# Fitting a helical minibinder to an acidic surface with exposed hydrophobic side chains

How can a small protein cover an exposed phenylalanine and methionine when the surface around them is crowded with carboxylates? Hydrophobic side chains gain from being buried, while charged ones resist losing their water unless they receive a partner in exchange. That was the problem posed by our target, a thiamine-phosphate synthase family protein from uncultured Methanoregula sp.

The target sequence was: MNNPAQERTHVLEMLNGTVMQLAGNLHPDLVPTNGVSFGFALGGARDNDGIASVPGNISLLPGGGLSFQGSCRFGADEEIGRVILTAMKFDPRMRSAAILACTPRAKTVLCDDLFLESASCDRDKNRGAGTMDWGIASCCKRGVPDVIFWRDPEFSRQQVLIFGEEPADVLNNIIMCSNRI

The starting design, a minibinder of 69 residues, was: MKDEEERREKRLLKALKKLNKRYKKKVEKVLEKASERPDGPEGEERAEKVLEKIEKKLKEVYKEILSLQ

The predicted pose of the binder on its target:
Amino acid sequence: MNNPAQERTHVLEMLNGTVMQLAGNLHPDLVPTNGVSFGFALGGARDNDGIASVPGNISLLPGGGLSFQGSCRFGADEEIGRVILTAMKFDPRMRSAAILACTPRAKTVLCDDLFLESASCDRDKNRGAGTMDWGIASCCKRGVPDVIFWRDPEFSRQQVLIFGEEPADVLNNIIMCSNRI
Amino acid sequence: MKDEEERREKRLLKALKKLNKRYKKKVEKVLEKASERPDGPEGEERAEKVLEKIEKKLKEVYKEILSLQ
């Protein structure tokens, strides 16, 4: 498939379909205060313009349920873009990721019940607009793990990065985690 | 329709292969930890119970991966 417009359309369709499924199946304990970030890269993406993502993240509504602002777009989320671009430098096939809230129960499920390979690092808040997250990079030297537990210096906010080759791979792990908590 | 079914089958096979790889690594870690401790039969019995628990969890994840397709 050598048509760049078709490839971009395909990436958007895959991510949009996955986001719709997520909205129906996500336990609220996995939703960060600022919402769930989810992204999917073009093959060989070198910058954020090659990363499709959810504008404004996927958030909980006050009465329950999930909300997101229309269709996914390329370049809409610099943070998830940097996460994916960093992972791709170590494994070009790891083109998708999501950022979720992480409770101690969710961590146990991901590691012990789902057998996911994990690493931990502190969130680097001084990153700016680069294509590299050095904390995440330090977790990827022996290959991109299935999950990275992202510690925030504030005690009430821990997050988890879930990686996959495609959005469906990420979604399946999210759903399996959500169903066990 | 045939191409979509083939893609689903390939995705399923990848998920099962990844799960098997993760399971094998978990088993290896349990066995390695048991061999590093000079606990003898007591250590072997603890490792067996951990492996039985892991296998039960593996079966549940296999079922769920299949149902998600």

All the structures and binding outcomes here came from prediction, and none from measurement.

At the start, the binder laid two helices across the site. Its Leu19, Arg22 and Lys26 on the first helix, and Ile54, Lys57 and Leu58 on the second, gathered around Phe115 in a target loop. Farther along, binder Glu64, Ile65 and Leu68 covered Met176 on a target helix. A script then generated candidates by making substitutions in the best design so far, which we will call the parent sequence.

## 1. E60K

The first candidate reversed a charge on the binder's second helix with E60K. The original Glu60 had only grazed target Arg180.

The substitution was predicted to be very harmful, and the starting design remained the parent sequence. The candidate could not be placed reliably on the target. Repulsion between the lysine and Arg180 was a plausible cause, although so faint an original contact hardly explained the size of the loss.

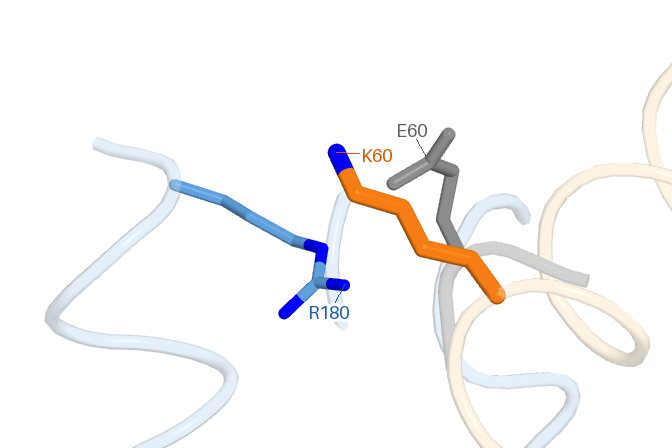
E60K beside target Arg180, with the candidate laid onto the earlier pose; close-ups show the old side chain in gray, the new one in orange and target residues in blue. In every panel, a dashed line is a polar contact in that particular model; the discussion ignores those that don't recur across predictions.

## 2. R7H and K26R

Next came R7H and K26R, both on the first helix. Binder Arg7 had no lasting partner, while Lys26 formed a salt bridge with target Asp112 and leaned against Phe115.

This candidate ranked higher and became the parent sequence. His7 made a hydrogen bond to target Glu166. Arg26 stayed against Phe115 and exchanged the salt bridge for a hydrogen bond to the backbone of target Cys111. Elsewhere, binder Arg11 paired with target Asp169 and binder Lys18 with target Asp146, although binder Lys14 approached the like charge of target Arg93. Arginine's flat guanidinium group suits both backbone carbonyls and aromatic rings, but either substitution could have supplied the gain.

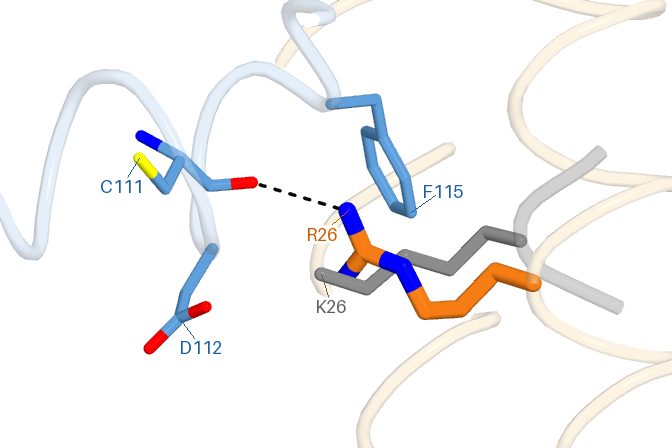
K26R with target Cys111, Asp112 and Phe115.

## 3. R26Y and K57I

R26Y put an aromatic ring where binder Arg26 had met the target's Cys111 backbone and Phe115. K57I replaced a lysine that lay against target Asp113 and Phe115 and formed a salt bridge with the aspartate.

The pair ranked far lower and was dropped. No trustworthy binding arrangement emerged. Removing two positive charges beside an acidic stretch may have been costly, though we could not divide the blame.

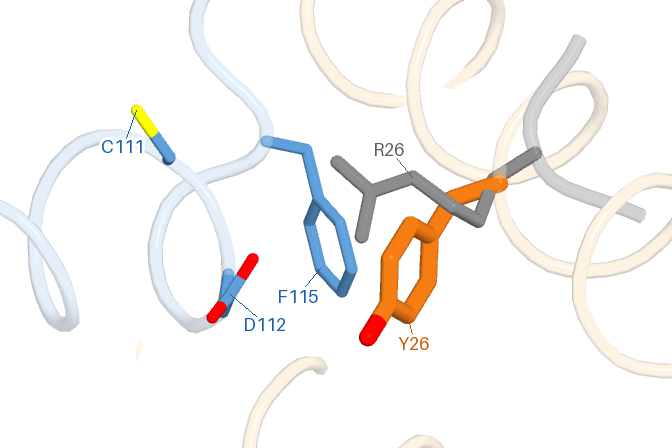
R26Y near target Cys111, Asp112 and Phe115.

## 4. L19N and K57I

Here K57I, again removing the partner of target Asp113, was combined with L19N. Binder Leu19 had rested against target Phe115.

Predicted affinity was far lower, and the parent sequence stood. Once more the binder's position was uncertain. Both candidates carrying K57I had fared badly, which cast suspicion on it, but putting a polar amide beside the phenyl ring could have done damage of its own.

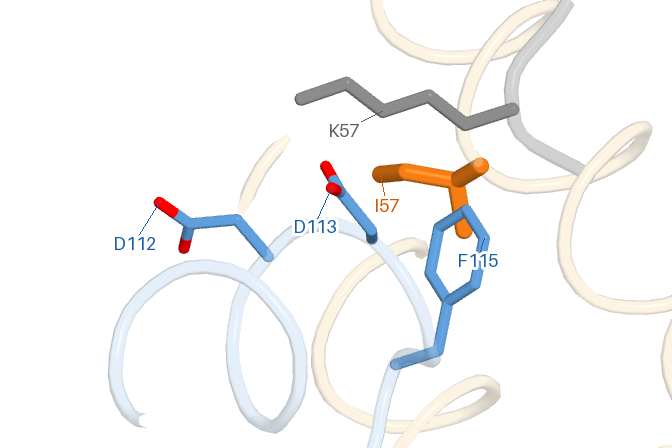
K57I laid onto the earlier pose, with target Asp112, Asp113 and Phe115.

## 5. E64D

E64D shortened an acidic side chain by one methylene group. Binder Glu64 had touched target Met176, hydrogen-bonded to Asn179 and formed a salt bridge with Arg180.

The substitution was predicted to be helpful and was carried forward. Asp64 kept the contacts with Met176 and Arg180 but gave up Asn179, and binder Lys18 lost its bridge to target Asp146. The contacts alone therefore did not explain the gain. Perhaps the shorter side chain held its charge in place at a smaller cost in flexibility.

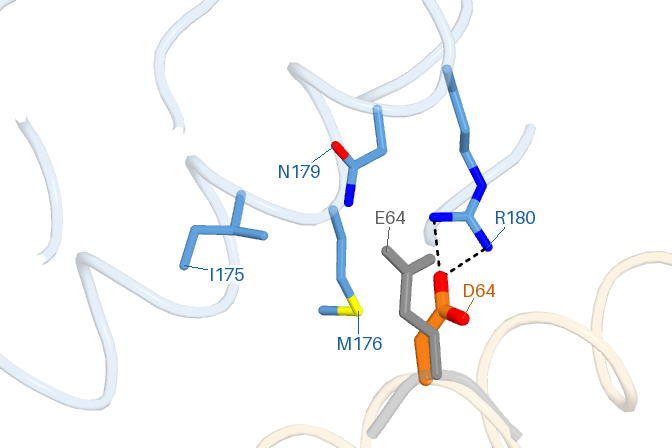
E64D among target Ile175, Met176, Asn179 and Arg180.

## 6. R26I

In the new parent sequence, binder Arg26 hydrogen-bonded to the backbone of target Cys111 and Asp112 while lying against Phe115. R26I replaced it with a branched hydrocarbon.

The candidate ranked far worse and was set aside. Ile26 still touched Phe115 but could not donate those hydrogen bonds. New links from binder Lys18 to target Asp146, and from binder Arg22 to the Phe115 backbone, did not compensate. In this background, at least, hydrophobic contact at position 26 seemed insufficient.

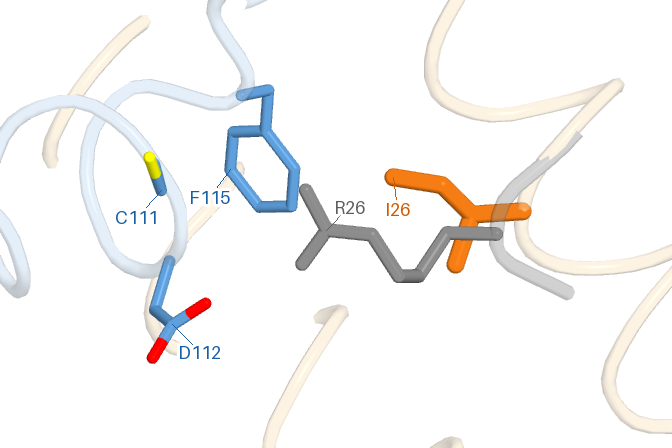
R26I with target Cys111, Asp112 and Phe115.

## 7. R26A

R26A cut the same arginine back to a methyl group, removing the tip that had reached the backbone of target Cys111 and Asp112.

This was predicted to be very harmful, so Arg26 stayed. Ala26 retained only the contact with target Phe115. Since a small side chain had suffered as a branched one did, lost hydrogen bonding or charge looked a likelier explanation than crowding.

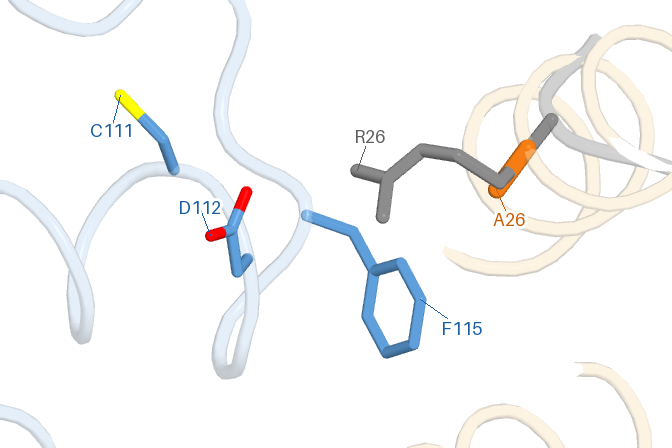
R26A facing target Cys111, Asp112 and Phe115.

## 8. E60G and L68F

E60G removed the binder side chain that skimmed target Arg180. L68F enlarged a leucine that sat against target Asn172, Ile175 and Met176.

Together they were predicted to be harmless but offered no gain, and neither was kept. Phe68 touched the same residues as the leucine, and the Gly60 backbone hydrogen-bonded to Arg180, while binder Ile65 lost contact with Met176. Opposing effects may have cancelled. The result also suggested that the trouble with E60K lay more in adding lysine than in losing glutamate.

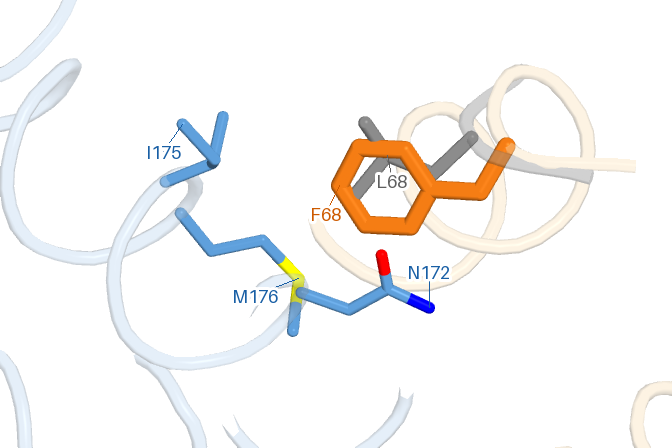
L68F against target Asn172, Ile175 and Met176.

## 9. I54S

Binder Ile54 belonged to the cluster around target Phe115. I54S made it small and polar.

The ranking was essentially unchanged, and the parent sequence was retained. Ser54 scarcely reached the ring, but binder Tyr23 now lay against it. That neighbor may have made up for the missing isoleucine.

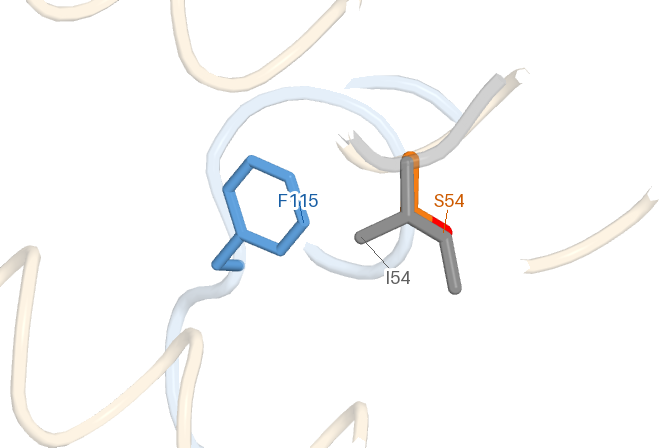
I54S beside target Phe115.

## 10. K14E

K14E reversed a charge in mixed surroundings. Binder Lys14 had formed a salt bridge with target Glu165 while sitting close to target Arg93.

Predicted affinity stayed about the same, and the substitution was not adopted. Glu14 now faced a like charge in Glu165, while binder Arg11 switched its salt bridge from target Glu166 to Glu165. Flexible side chains in this region apparently could redistribute their pairings.

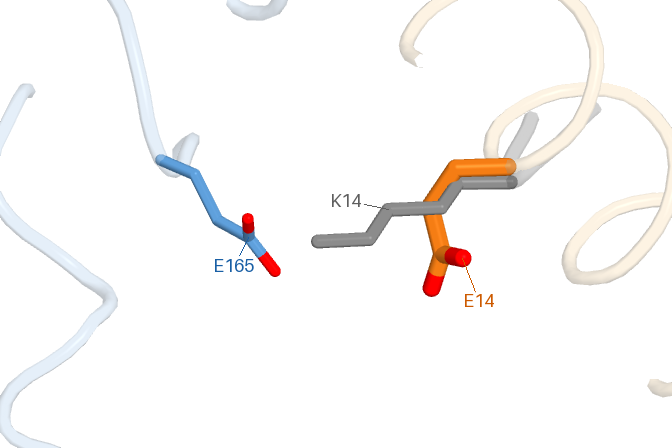
K14E next to target Glu165.

## 11. D64I

D64I put a hydrophobic side chain where binder Asp64 had touched target Met176 and paired with Arg180.

The candidate ranked far lower and was discarded, with no dependable placement on the target. Isoleucine might suit a neighboring methionine, but it offers an arginine no countercharge. Both glutamate and aspartate had supported an interface, so the carboxylate was probably what mattered.

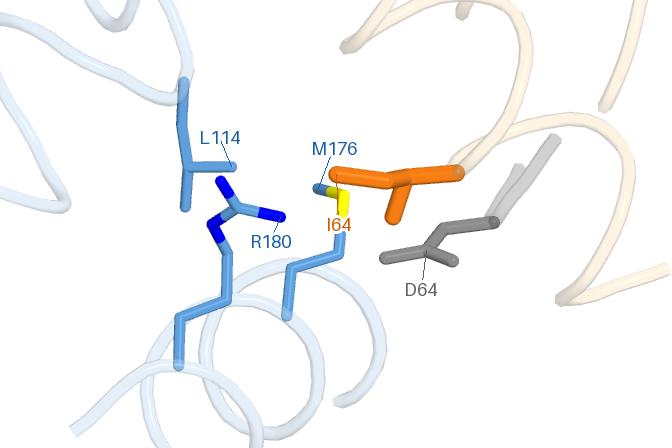
D64I with target Leu114, Met176 and Arg180.

## 12. R11L and R26M

R11L and R26M exchanged two binder arginines for hydrophobic residues. Arg11 had bridged to target Glu166 and Asp169, and Arg26 had engaged target Phe115 and the backbone of Cys111 and Asp112.

Predicted affinity was much lower, and both arginines stayed. Leu11 made only glancing contact with target Glu166, Ala168 and Asp169, while Met26 kept Phe115 without the hydrogen bonds. Lost polar contacts were the likely cause, but position 26 had produced large losses by itself, so the cost of R11L remained unknown.

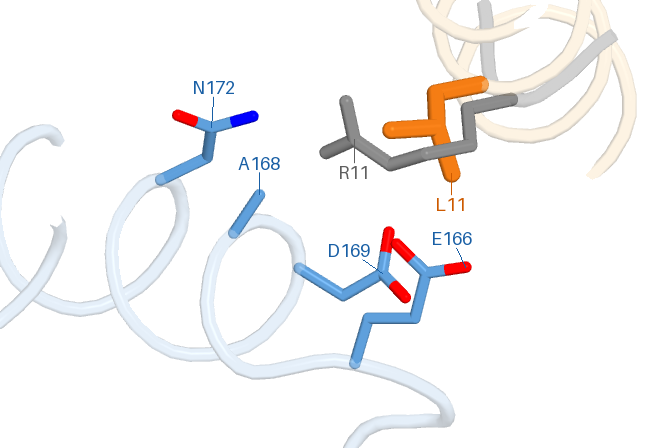
R11L near target Glu166, Ala168, Asp169 and Asn172.

## 13. V61W

Binder Val61 nestled against target Leu114 and Phe115. V61W introduced a much larger aromatic side chain there.

The candidate ranked worse and was not kept. Trp61 retained Leu114 and reached target Met176, but no longer touched Phe115. Despite some new contacts elsewhere, binder Ile65 lost Met176 and binder Arg22 lost target Leu116. The indole may have been too bulky to fit without disturbing the surrounding interface.

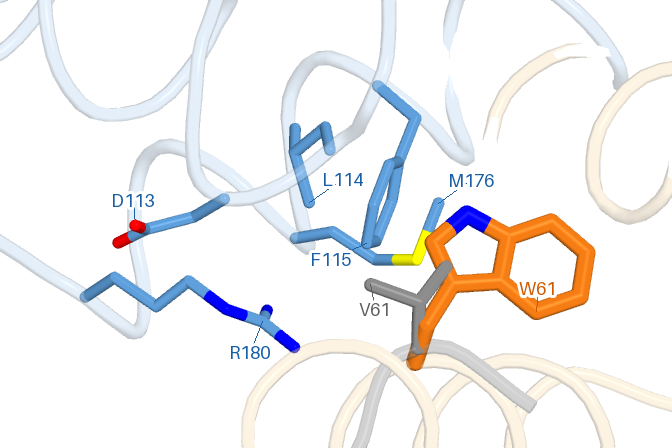
V61W among target Asp113, Leu114, Phe115, Met176 and Arg180.

## 14. I54F

I54F placed an aromatic ring where binder Ile54 had met target Phe115.

It was predicted to be harmless, with no advantage, so the parent sequence stood. Phe54 and binder Tyr23 both touched Phe115, while binder Leu19 and Val61 lost contact with it. The cluster seemed to have traded contacts without becoming better overall.

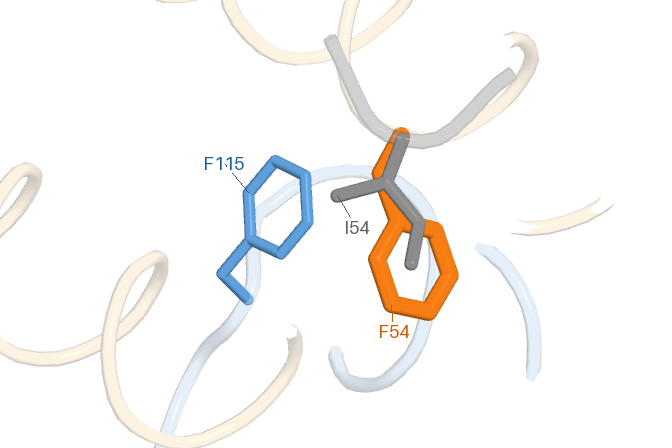
I54F beside target Phe115.

## 15. R26I and I54M

This candidate combined R26I with I54M. Both original binder residues had touched target Phe115, and Arg26 had also bonded to the backbone of target Cys111 and Asp112.

The pair ranked about level with the parent sequence and was not adopted. Recall that R26I alone had ranked far worse. Ile26 still touched only Phe115, Met54 hardly reached it, and binder Tyr23 joined the ring, while binder Lys14 settled against target Glu165. Repacking might have offset the missing arginine, although the contacts did not clearly account for so large a recovery.

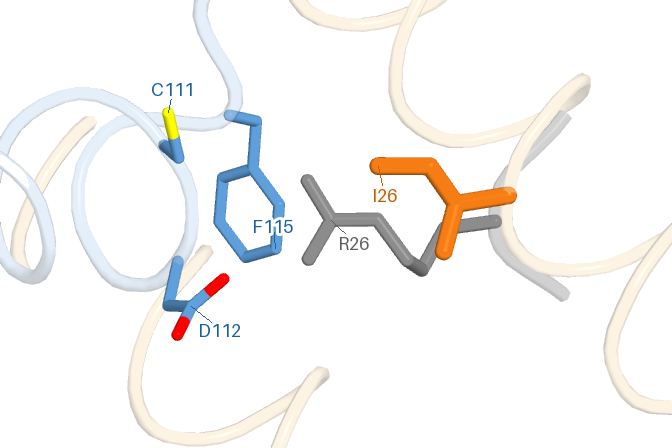
R26I in the double substitution, with target Cys111, Asp112 and Phe115.

## 16. R22L and R26I

R26I, again removing the bonds to the target backbone, now came with R22L. Binder Arg22 had lain across target Phe115 and Leu116 and formed a salt bridge with Asp146.

The combination was predicted to be very harmful and was dropped. Both new side chains touched Phe115, but the binder shifted. Its His7 and Arg11 lost their polar contacts, while its Lys14 paired with target Glu166 and Asp169 and its Lys18 with Asp169. The arginines may have helped hold the helix in register, though R22L was never tested alone.

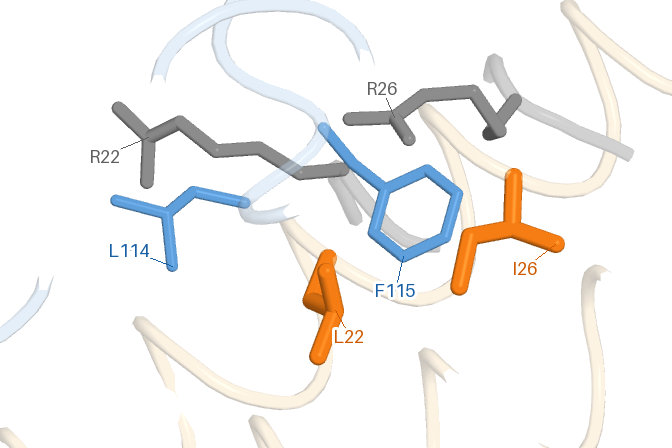
R22L and R26I with target Leu114 and Phe115, the old binder laid onto the new pose.

## 17. I54K

I54K replaced binder Ile54, which lay against target Phe115, with a long, positively charged side chain.

The candidate ranked better and became the parent sequence. Lys54 only brushed the ring, binder Tyr23 came against it, and binder Leu19 and Val61 lost contact with it. Binder Arg26 exchanged its backbone hydrogen bond at target Asp112 for one at Phe115, and binder Lys18 paired with target Glu165. Similar changes had accompanied I54F without benefit, so lysine's positive charge near an acidic surface may have made the difference, even with no salt bridge of its own to the target.

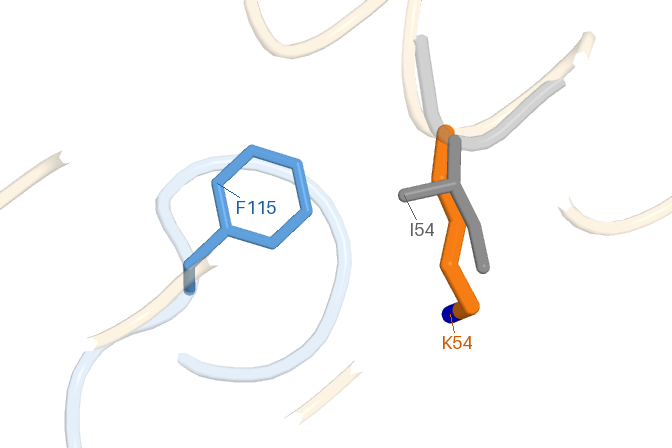
I54K beside target Phe115.

## The final design and what the predictions favored

That last candidate was the best overall. It carried R7H, K26R, I54K and E64D, ranked far above the starting design and had a confidently predicted interface.

Its sequence was: MKDEEEHREKRLLKALKKLNKRYKKRVEKVLEKASERPDGPEGEERAEKVLEKKEKKLKEVYKDILSLQ

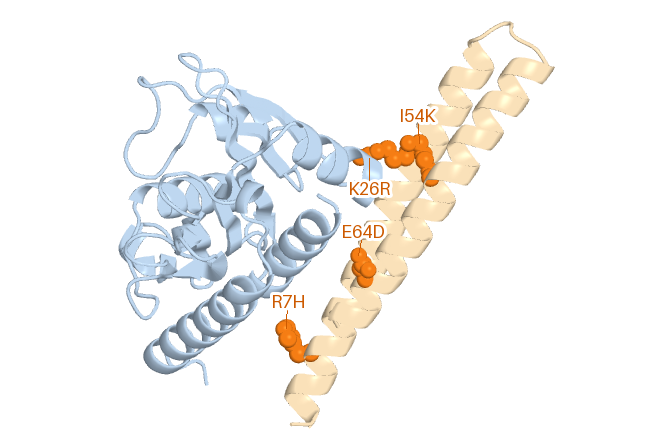
The whole final complex, with the target in pale blue, the binder in pale orange and side chains that differ from the start as orange spheres.

So what did this target want? The predictions favored hydrophobic cover bordered by matching charges. Binder Arg22, Tyr23, Arg26, Lys57 and Leu58 surrounded target Phe115, a compact Val61 met target Leu114, and binder Ile65 and Leu68 covered target Met176. The long basic residues did double duty, covering the ring while Arg22 reached target Asp146, Lys57 reached target Asp113 and Arg26 bonded to the target backbone.

Along the first helix, binder His7, Arg11, Lys14 and Lys18 faced the target's Glu165, Glu166 and Asp169, although position 14 tolerated a charge reversal. Near target Arg180 the preference was for an acid at binder position 64, with aspartate ahead of glutamate. Position 54 accepted varied side chains, and lysine ranked best.

The predictions disfavored lysine at binder position 60, tryptophan at 61 and isoleucine at 64. They also generally disfavored exchanging the basic residues around target Phe115 for hydrophobic ones, with R26I tolerated only alongside I54M. On this surface, the favored design covered the exposed hydrophobic groups while still giving their polar neighbors a partner.